Side-chain changes in a minibinder against a Rhodococcus flavin reductase like domain

The site on this Rhodococcus flavin reductase like domain-containing protein posed a mixed chemical problem. Hydrophobic side chains, many on loops, lay among charged groups and exposed backbone, so a binder had to cover greasy surface without stranding polar atoms. The starting design was a three-helix minibinder of 77 residues. All structures and binding outcomes here were computed, not measured.

Target sequence: MTPLTAAPVDVRAMFSQFPTGVVVIGARVGSDVAGMVVSSFSVGVSLSPPLVSFAAQRTSETWPPLREVPRLGISILAQHQSELCAKIASTSNRHKRFDDVPHDVTRSGALTIRDASVVMEVELADEFPAGDHTLALLEVKHASADTDRAPLVFHRSMFKEIVPSDAGSGRTRGTR

Starting binder: GKEEALKRYEKIKEEFRELMKIYKENPTNQKIHNEIRDKLYELFLEQKQVIKEWGEPKEEFEELAEILLLAIIALIP

The two are predicted to dock like this:
Amino acid sequence: MTPLTAAPVDVRAMFSQFPTGVVVIGARVGSDVAGMVVSSFSVGVSLSPPLVSFAAQRTSETWPPLREVPRLGISILAQHQSELCAKIASTSNRHKRFDDVPHDVTRSGALTIRDASVVMEVELADEFPAGDHTLALLEVKHASADTDRAPLVFHRSMFKEIVPSDAGSGRTRGTR
Amino acid sequence: GKEEALKRYEKIKEEFRELMKIYKENPTNQKIHNEIRDKLYELFLEQKQVIKEWGEPKEEFEELAEILLLAIIALIP
């Protein structure tokens, strides 16, 4: 264990100082759909070809079948989609993740979330070990953005203690 | 009724504090983080039910739901 990870510094709290979006990555797998939410998504890994990246936990049960499909969908979630993000993030609801989540499946099998800020169809280009994750590089084949839908952004983690009184005095928390 | 909704709200707050204590004791354990996230989602759904059963706006109830939701998202890898 390194001194940084053994110190009182919470690594997730430290990383949350960097503002992030969240994406849903998904596709048709056989007769069903599968998908996962990640916050480790990056754009602009390359412009020619257009590459994006994300990191999947090595223990993910969702990524192994997704990495085998010919086309994946990526959806950059919009501000209003935080509840569906939390639903999709639940590991205990894997078979019901997309029940009541408005989505489309393209002819190529890419799963995209309706009303997202940006949707893409991508192909897996490469993968690399990255500690307890696997880093995936994905080539963008098609993309569409809705400039009227601001993305869902998280900055400065939600690990605050519950305030016992006056907690709802009109201030928003961490949604930016 | 409302008395039961308030008691459930207080219990959800206690459970959230316990989960955050477990998180602080295990800051790099992804398996524990996934378990906490799943339990936080259950608490979020329960708090949404408390809000529905209360039947009128109550800022503390909405704020707890927001706190739970943001904690879930913070635990996404």

Each mutant was built on, and compared with, the best design so far, called the template. Residues belong to the binder unless marked as the target's.

F16V shortened a helix 1 side chain that rested against target I162. Following this mutation, the binder was predicted to bind about as strongly as before, and the template stayed. V16 met target P164 while A71 picked up target I162, which may have compensated for the missing ring.

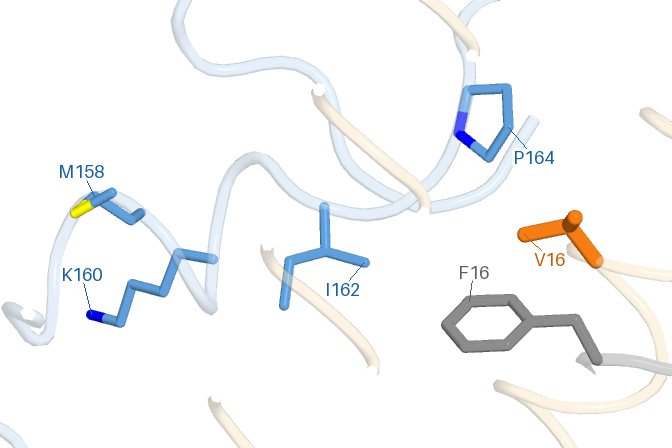
F16V near target I162 and P164, with the old side chain gray, the new one orange and target residues blue. Only one of the repeated predictions is pictured each time, with dashes for its possible hydrogen bonds; the discussion ignores those that don't recur across predictions.

I73F+P77A altered helix 3, where I73 touched target S82 and F154, and the terminal proline, which touched target Q57 and shared a backbone hydrogen bond with target S39. Once both were made, the modelled interaction was severely undermined. F73 reached target V22, C85, F154 and F159, A77 only grazed the surface, and the binder shifted, losing helix 1 contacts. Either the bulky ring or the loss of proline could have been responsible.

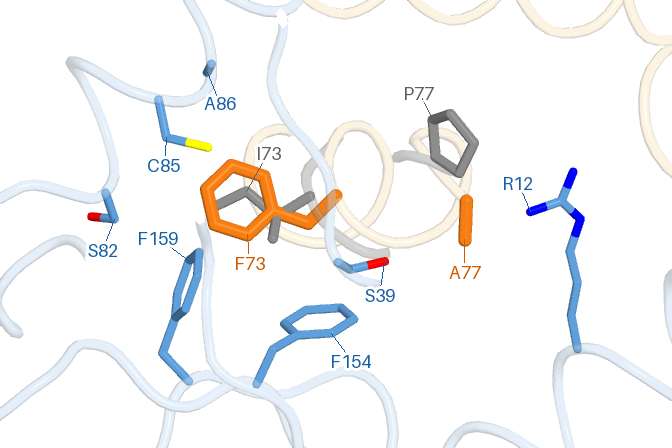
I73F+P77A with target S39, S82, C85, F154 and F159.

I72V trimmed one carbon from a helix 3 residue lying against target A86. Upon this mutation, the complex was predicted to form about as readily, leaving the template unchanged. Valine still reached the same alanine, so the extra carbon seemed dispensable here.

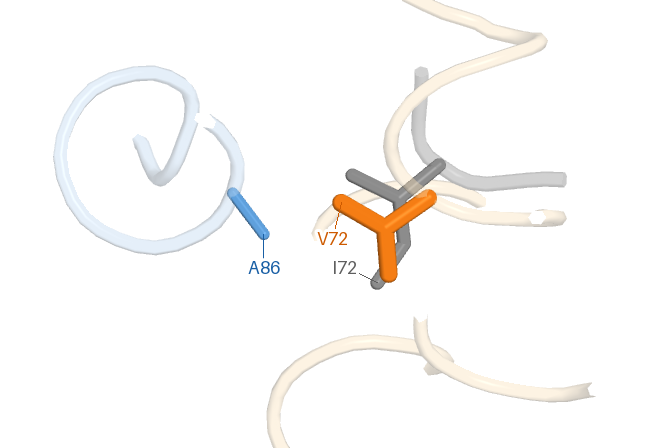
I72V beside target A86.

E66S+I72Y changed that same contact with target A86, along with a helix 3 glutamate that brushed target T175. For the modelled complex, this was a strongly affinity-reducing change. The binder could not be placed reliably. Tyrosine may have been too large to fit against the target helix, though its effect was not isolated.

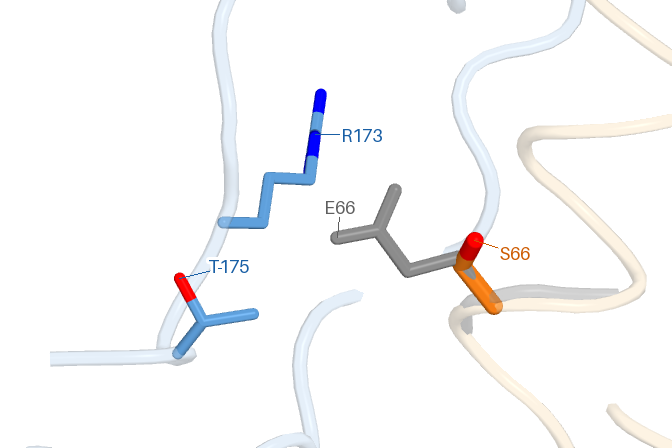
E66S laid onto the template's pose, near target R173 and T175.

E63F+I72M put methionine opposite target A86 and replaced a helix 3 glutamate that had no consistent partner. The pair weakened predicted binding. M72 spread across target A86, A89 and S90, but the binder moved and N34 lost its hydrogen bond to target Q57. The longer side chain may have gained its contacts by displacing the binder.

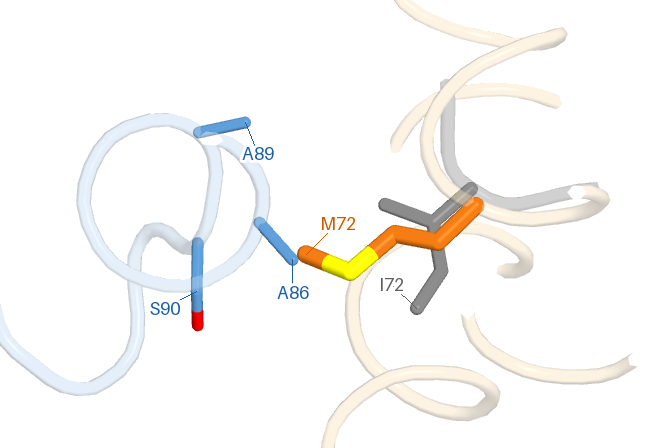
I72M with target A86, A89 and S90.

E59M+L75I changed two helix 3 residues: E59, without lasting target contact, and L75, which leaned on target R12. The pair was expected to weaken binding greatly. No dependable binding arrangement emerged. Isoleucine branches closer to the backbone than leucine and may have fitted poorly, but E59M could also have contributed.

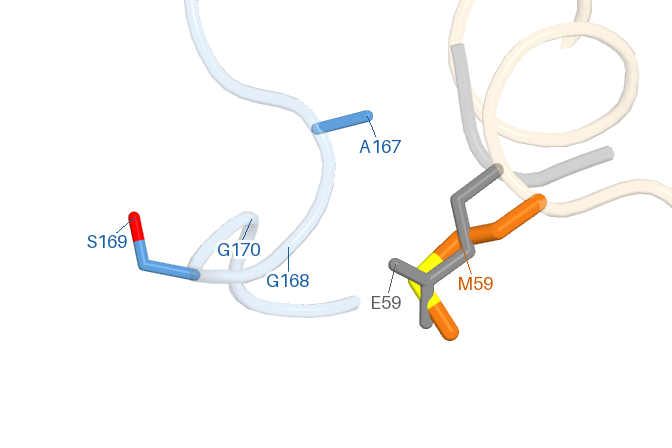
E59M near target residues A167 to G170.

M20Y+L70Y replaced M20 in helix 1, which made no regular contact, and L70 in helix 3, which touched target F154. Following these mutations, the binder was predicted to bind more strongly, and it became the template. Y20 lay along target F159, K160 and E161, while Y70 kept target F154. F16, I36 and L40 also closed around target F159. Better burial of that aromatic ring was a plausible cause, although neither tyrosine was tested alone.

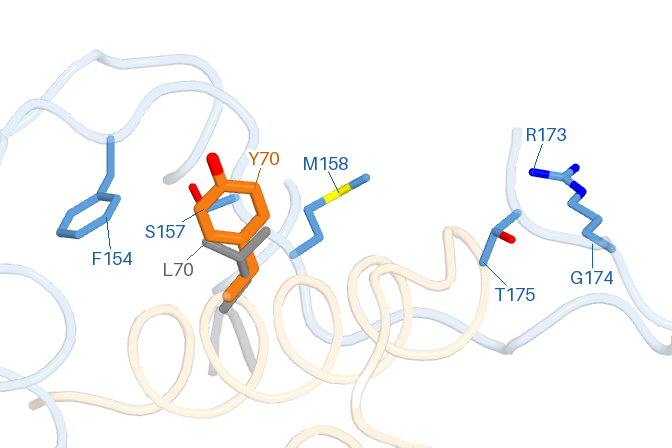
L70Y with target F154, S157 and M158.

Q30L removed a helix 2 amide that hydrogen-bonded to target Q57 and D132. Once it was made, the computed interaction was strengthened, and the mutation was carried forward with both tyrosines. Leucine nestled against the same two residues, and P27 gained contact with target P8. Hydrogen bonds near solvent compete with water, so a nonpolar, helix-favoring residue may have been worth more.

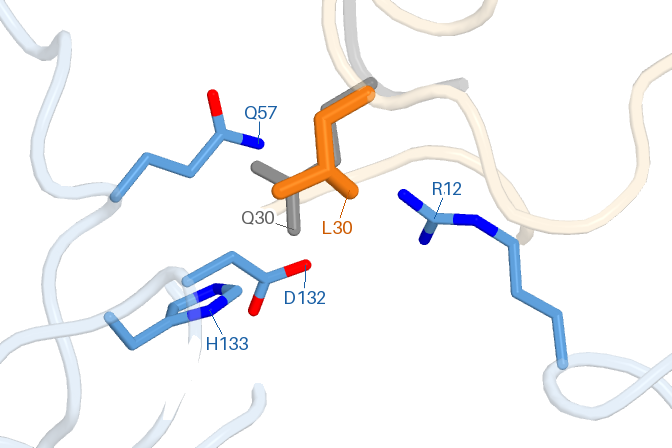
Q30L with target Q57, D132 and H133.

F16V was tried on this template, where F16 touched both target F159 and I162. Upon the mutation, the complex was expected to form about as readily, and F16 was retained. Valine kept only target I162, and L75 lost target F159. The other residues around that ring probably covered it adequately.

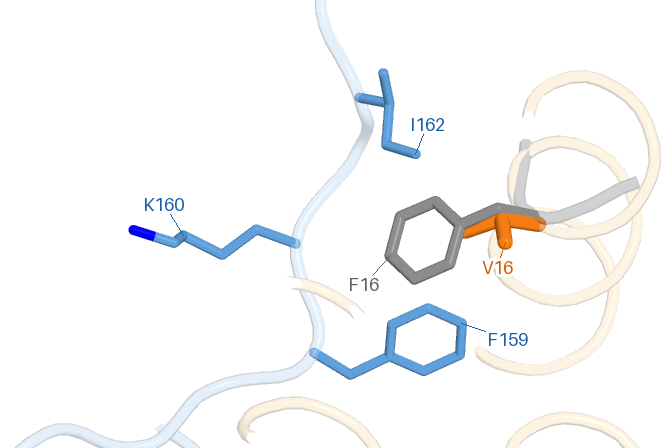
F16V with target F159, K160 and I162.

I72V was also repeated, again shortening the side chain facing target A86. For the modelled complex it was roughly affinity-neutral, and it was not adopted. V72 held its contact while I76 traded target V38 for S39, suggesting only a minor adjustment.

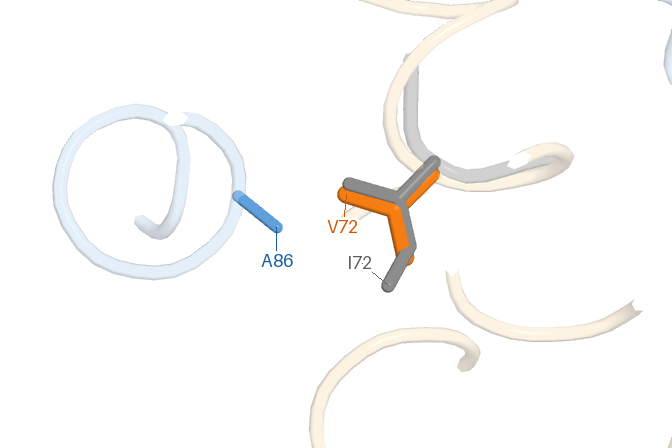
I72V facing target A86.

I67F+I72F placed rings at two helix 3 positions that touched target I162 and A86, respectively. The pair sharply weakened predicted binding. No trustworthy placement was found. Crowding at position 72 would agree with the earlier tyrosine mutant, but F67 might have clashed too.

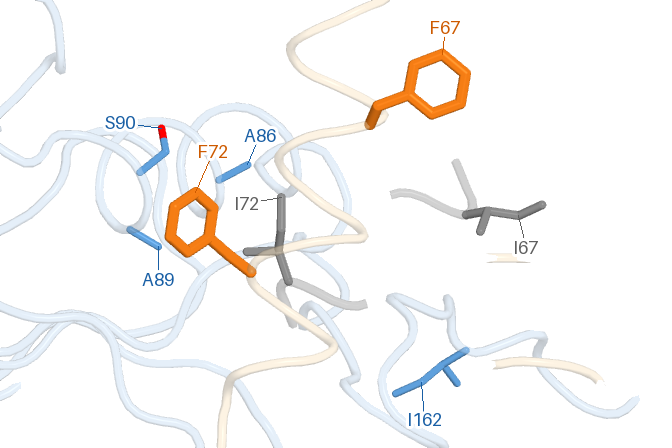
I67F+I72F with target A86, A89, S90 and I162.

I72K, made alone, swapped the hydrophobic partner of target A86 for a long, charged residue. It was expected to weaken binding greatly. The binder had no reliable position on the target, probably because this spot offered neither the room nor the solvation that lysine needs.

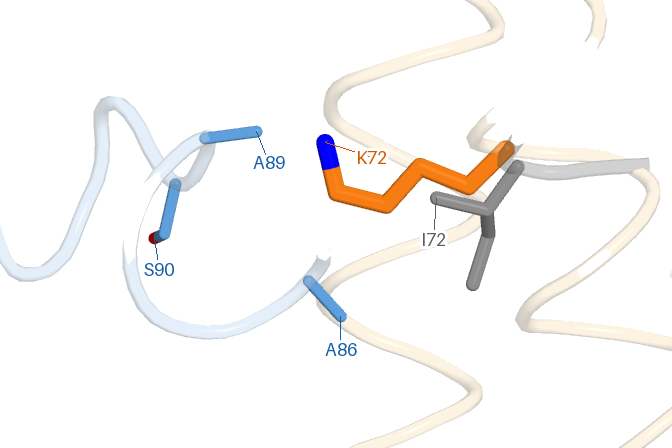
I72K with target A86, A89 and S90.

F16V+I72V shortened both the residue covering target F159 and I162 and the one against target A86. Following the two mutations, the binder was predicted to bind far more weakly, although each had been tolerated on this same template. V72 kept its partner, but V16 had no stable contact. Y20 lost target E161, P27 lost target P8, and D38 lost its hydrogen bond to the backbone of target T91. The interface apparently could absorb one loss of bulk but not both.

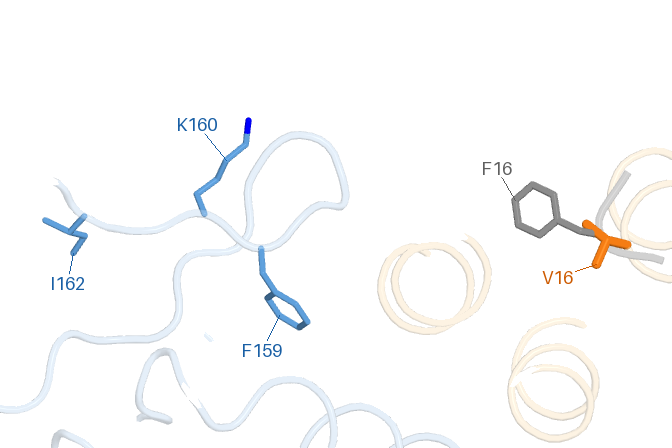
F16V in the double mutant, with target F159, K160 and I162.

L6K added a charge at a helix 1 position away from the target. Once it was made, the modelled interaction was essentially preserved, and the template stayed. K6 found no partner either, which likely explained the tolerance, though Y70 gained contact with target S157.

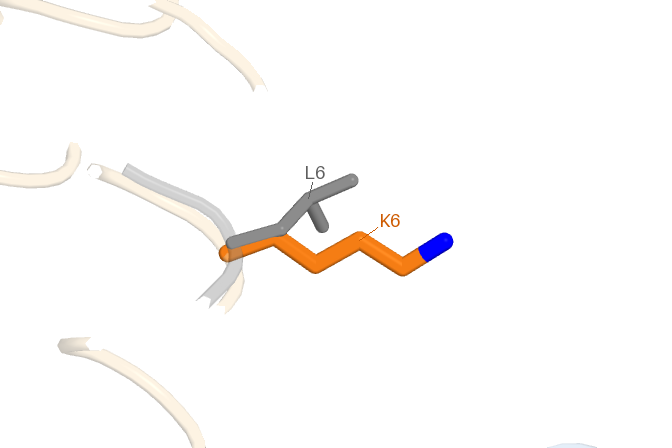
L6K, with no target residue close enough to draw.

Y41L+E63N replaced a helix 2 tyrosine spanning target A86, K87 and S90, together with the unengaged E63. Upon these mutations, the complex was predicted to form far less readily. L41 kept target K87 and S90 but lost A86, while N63 hydrogen-bonded to the backbone of target G168. Losing the broad ring may have mattered, but these modest contact changes did not explain so large a drop.

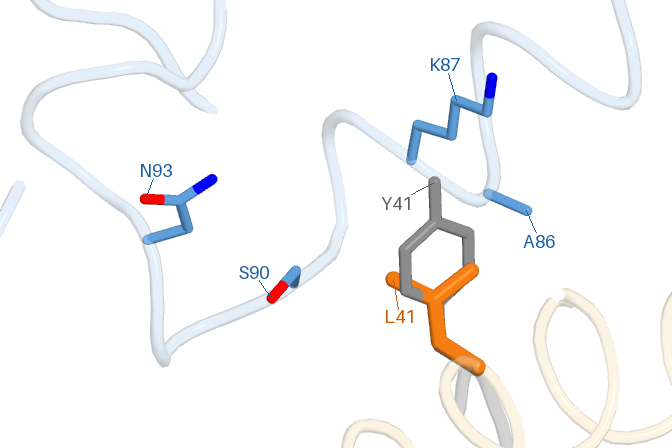
Y41L with target A86, K87, S90 and N93.

Y23F removed the hydroxyl from a helix 1 tyrosine that hydrogen-bonded to target D10 and lay against target R12 and F159. For the modelled complex, this was an affinity-reducing change. F23 touched target V9 and F159 but left D10 and R12, and the I76 backbone lost its hydrogen bond to target R12. The hydroxyl probably helped organize this polar cluster.

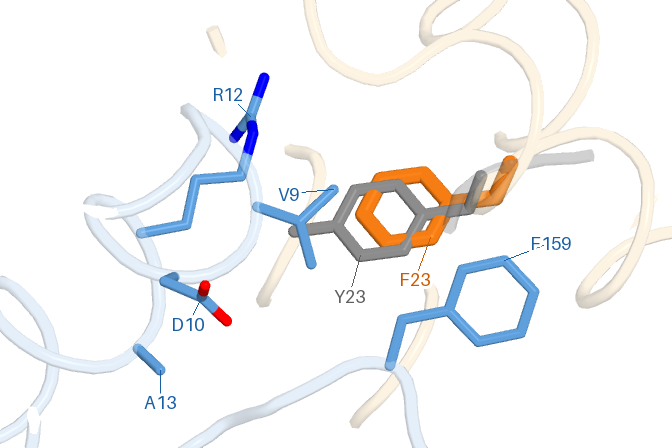
Y23F with target V9, D10, R12 and F159.

The best design overall was M20Y+Q30L+L70Y, predicted to bind far better than the starting binder, with a confidently modelled interface.

Final binder: GKEEALKRYEKIKEEFRELYKIYKENPTNLKIHNEIRDKLYELFLEQKQVIKEWGEPKEEFEELAEILLYAIIALIP

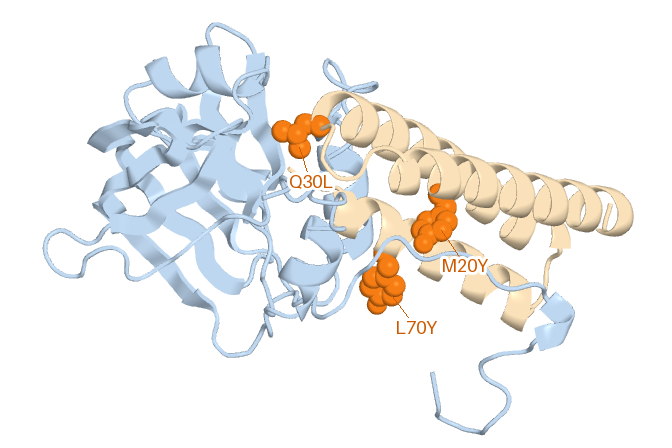
The final complex, with the target pale blue, the binder pale orange and the mutated side chains as orange spheres.

The predictions favored a hydrophobic enclosure around target F159, built from F16, Y20, Y23, I36, L40, A71 and L75, with tyrosines at 20 and 70 favored as a pair. They preferred leucine to glutamine at 30, beside target Q57 and D132, but called for the tyrosine hydroxyl at 23, facing target D10. Position 72 suited a compact, branched hydrophobic residue against target A86, with valine tolerated while F16 remained. Hydrogen bonds from H33, N34, R37 and D38, and the salt bridge from K48 to target E83, supplied polar contacts that were never tested by mutation.

The changes to avoid were lysine at 72, phenylalanine at 23, and shrinking 16 and 72 together. On the less direct evidence of double mutants, the predictions also favored keeping aromatics and methionine out of position 72 and leaving Y41, I67, I73, L75 and P77 in place.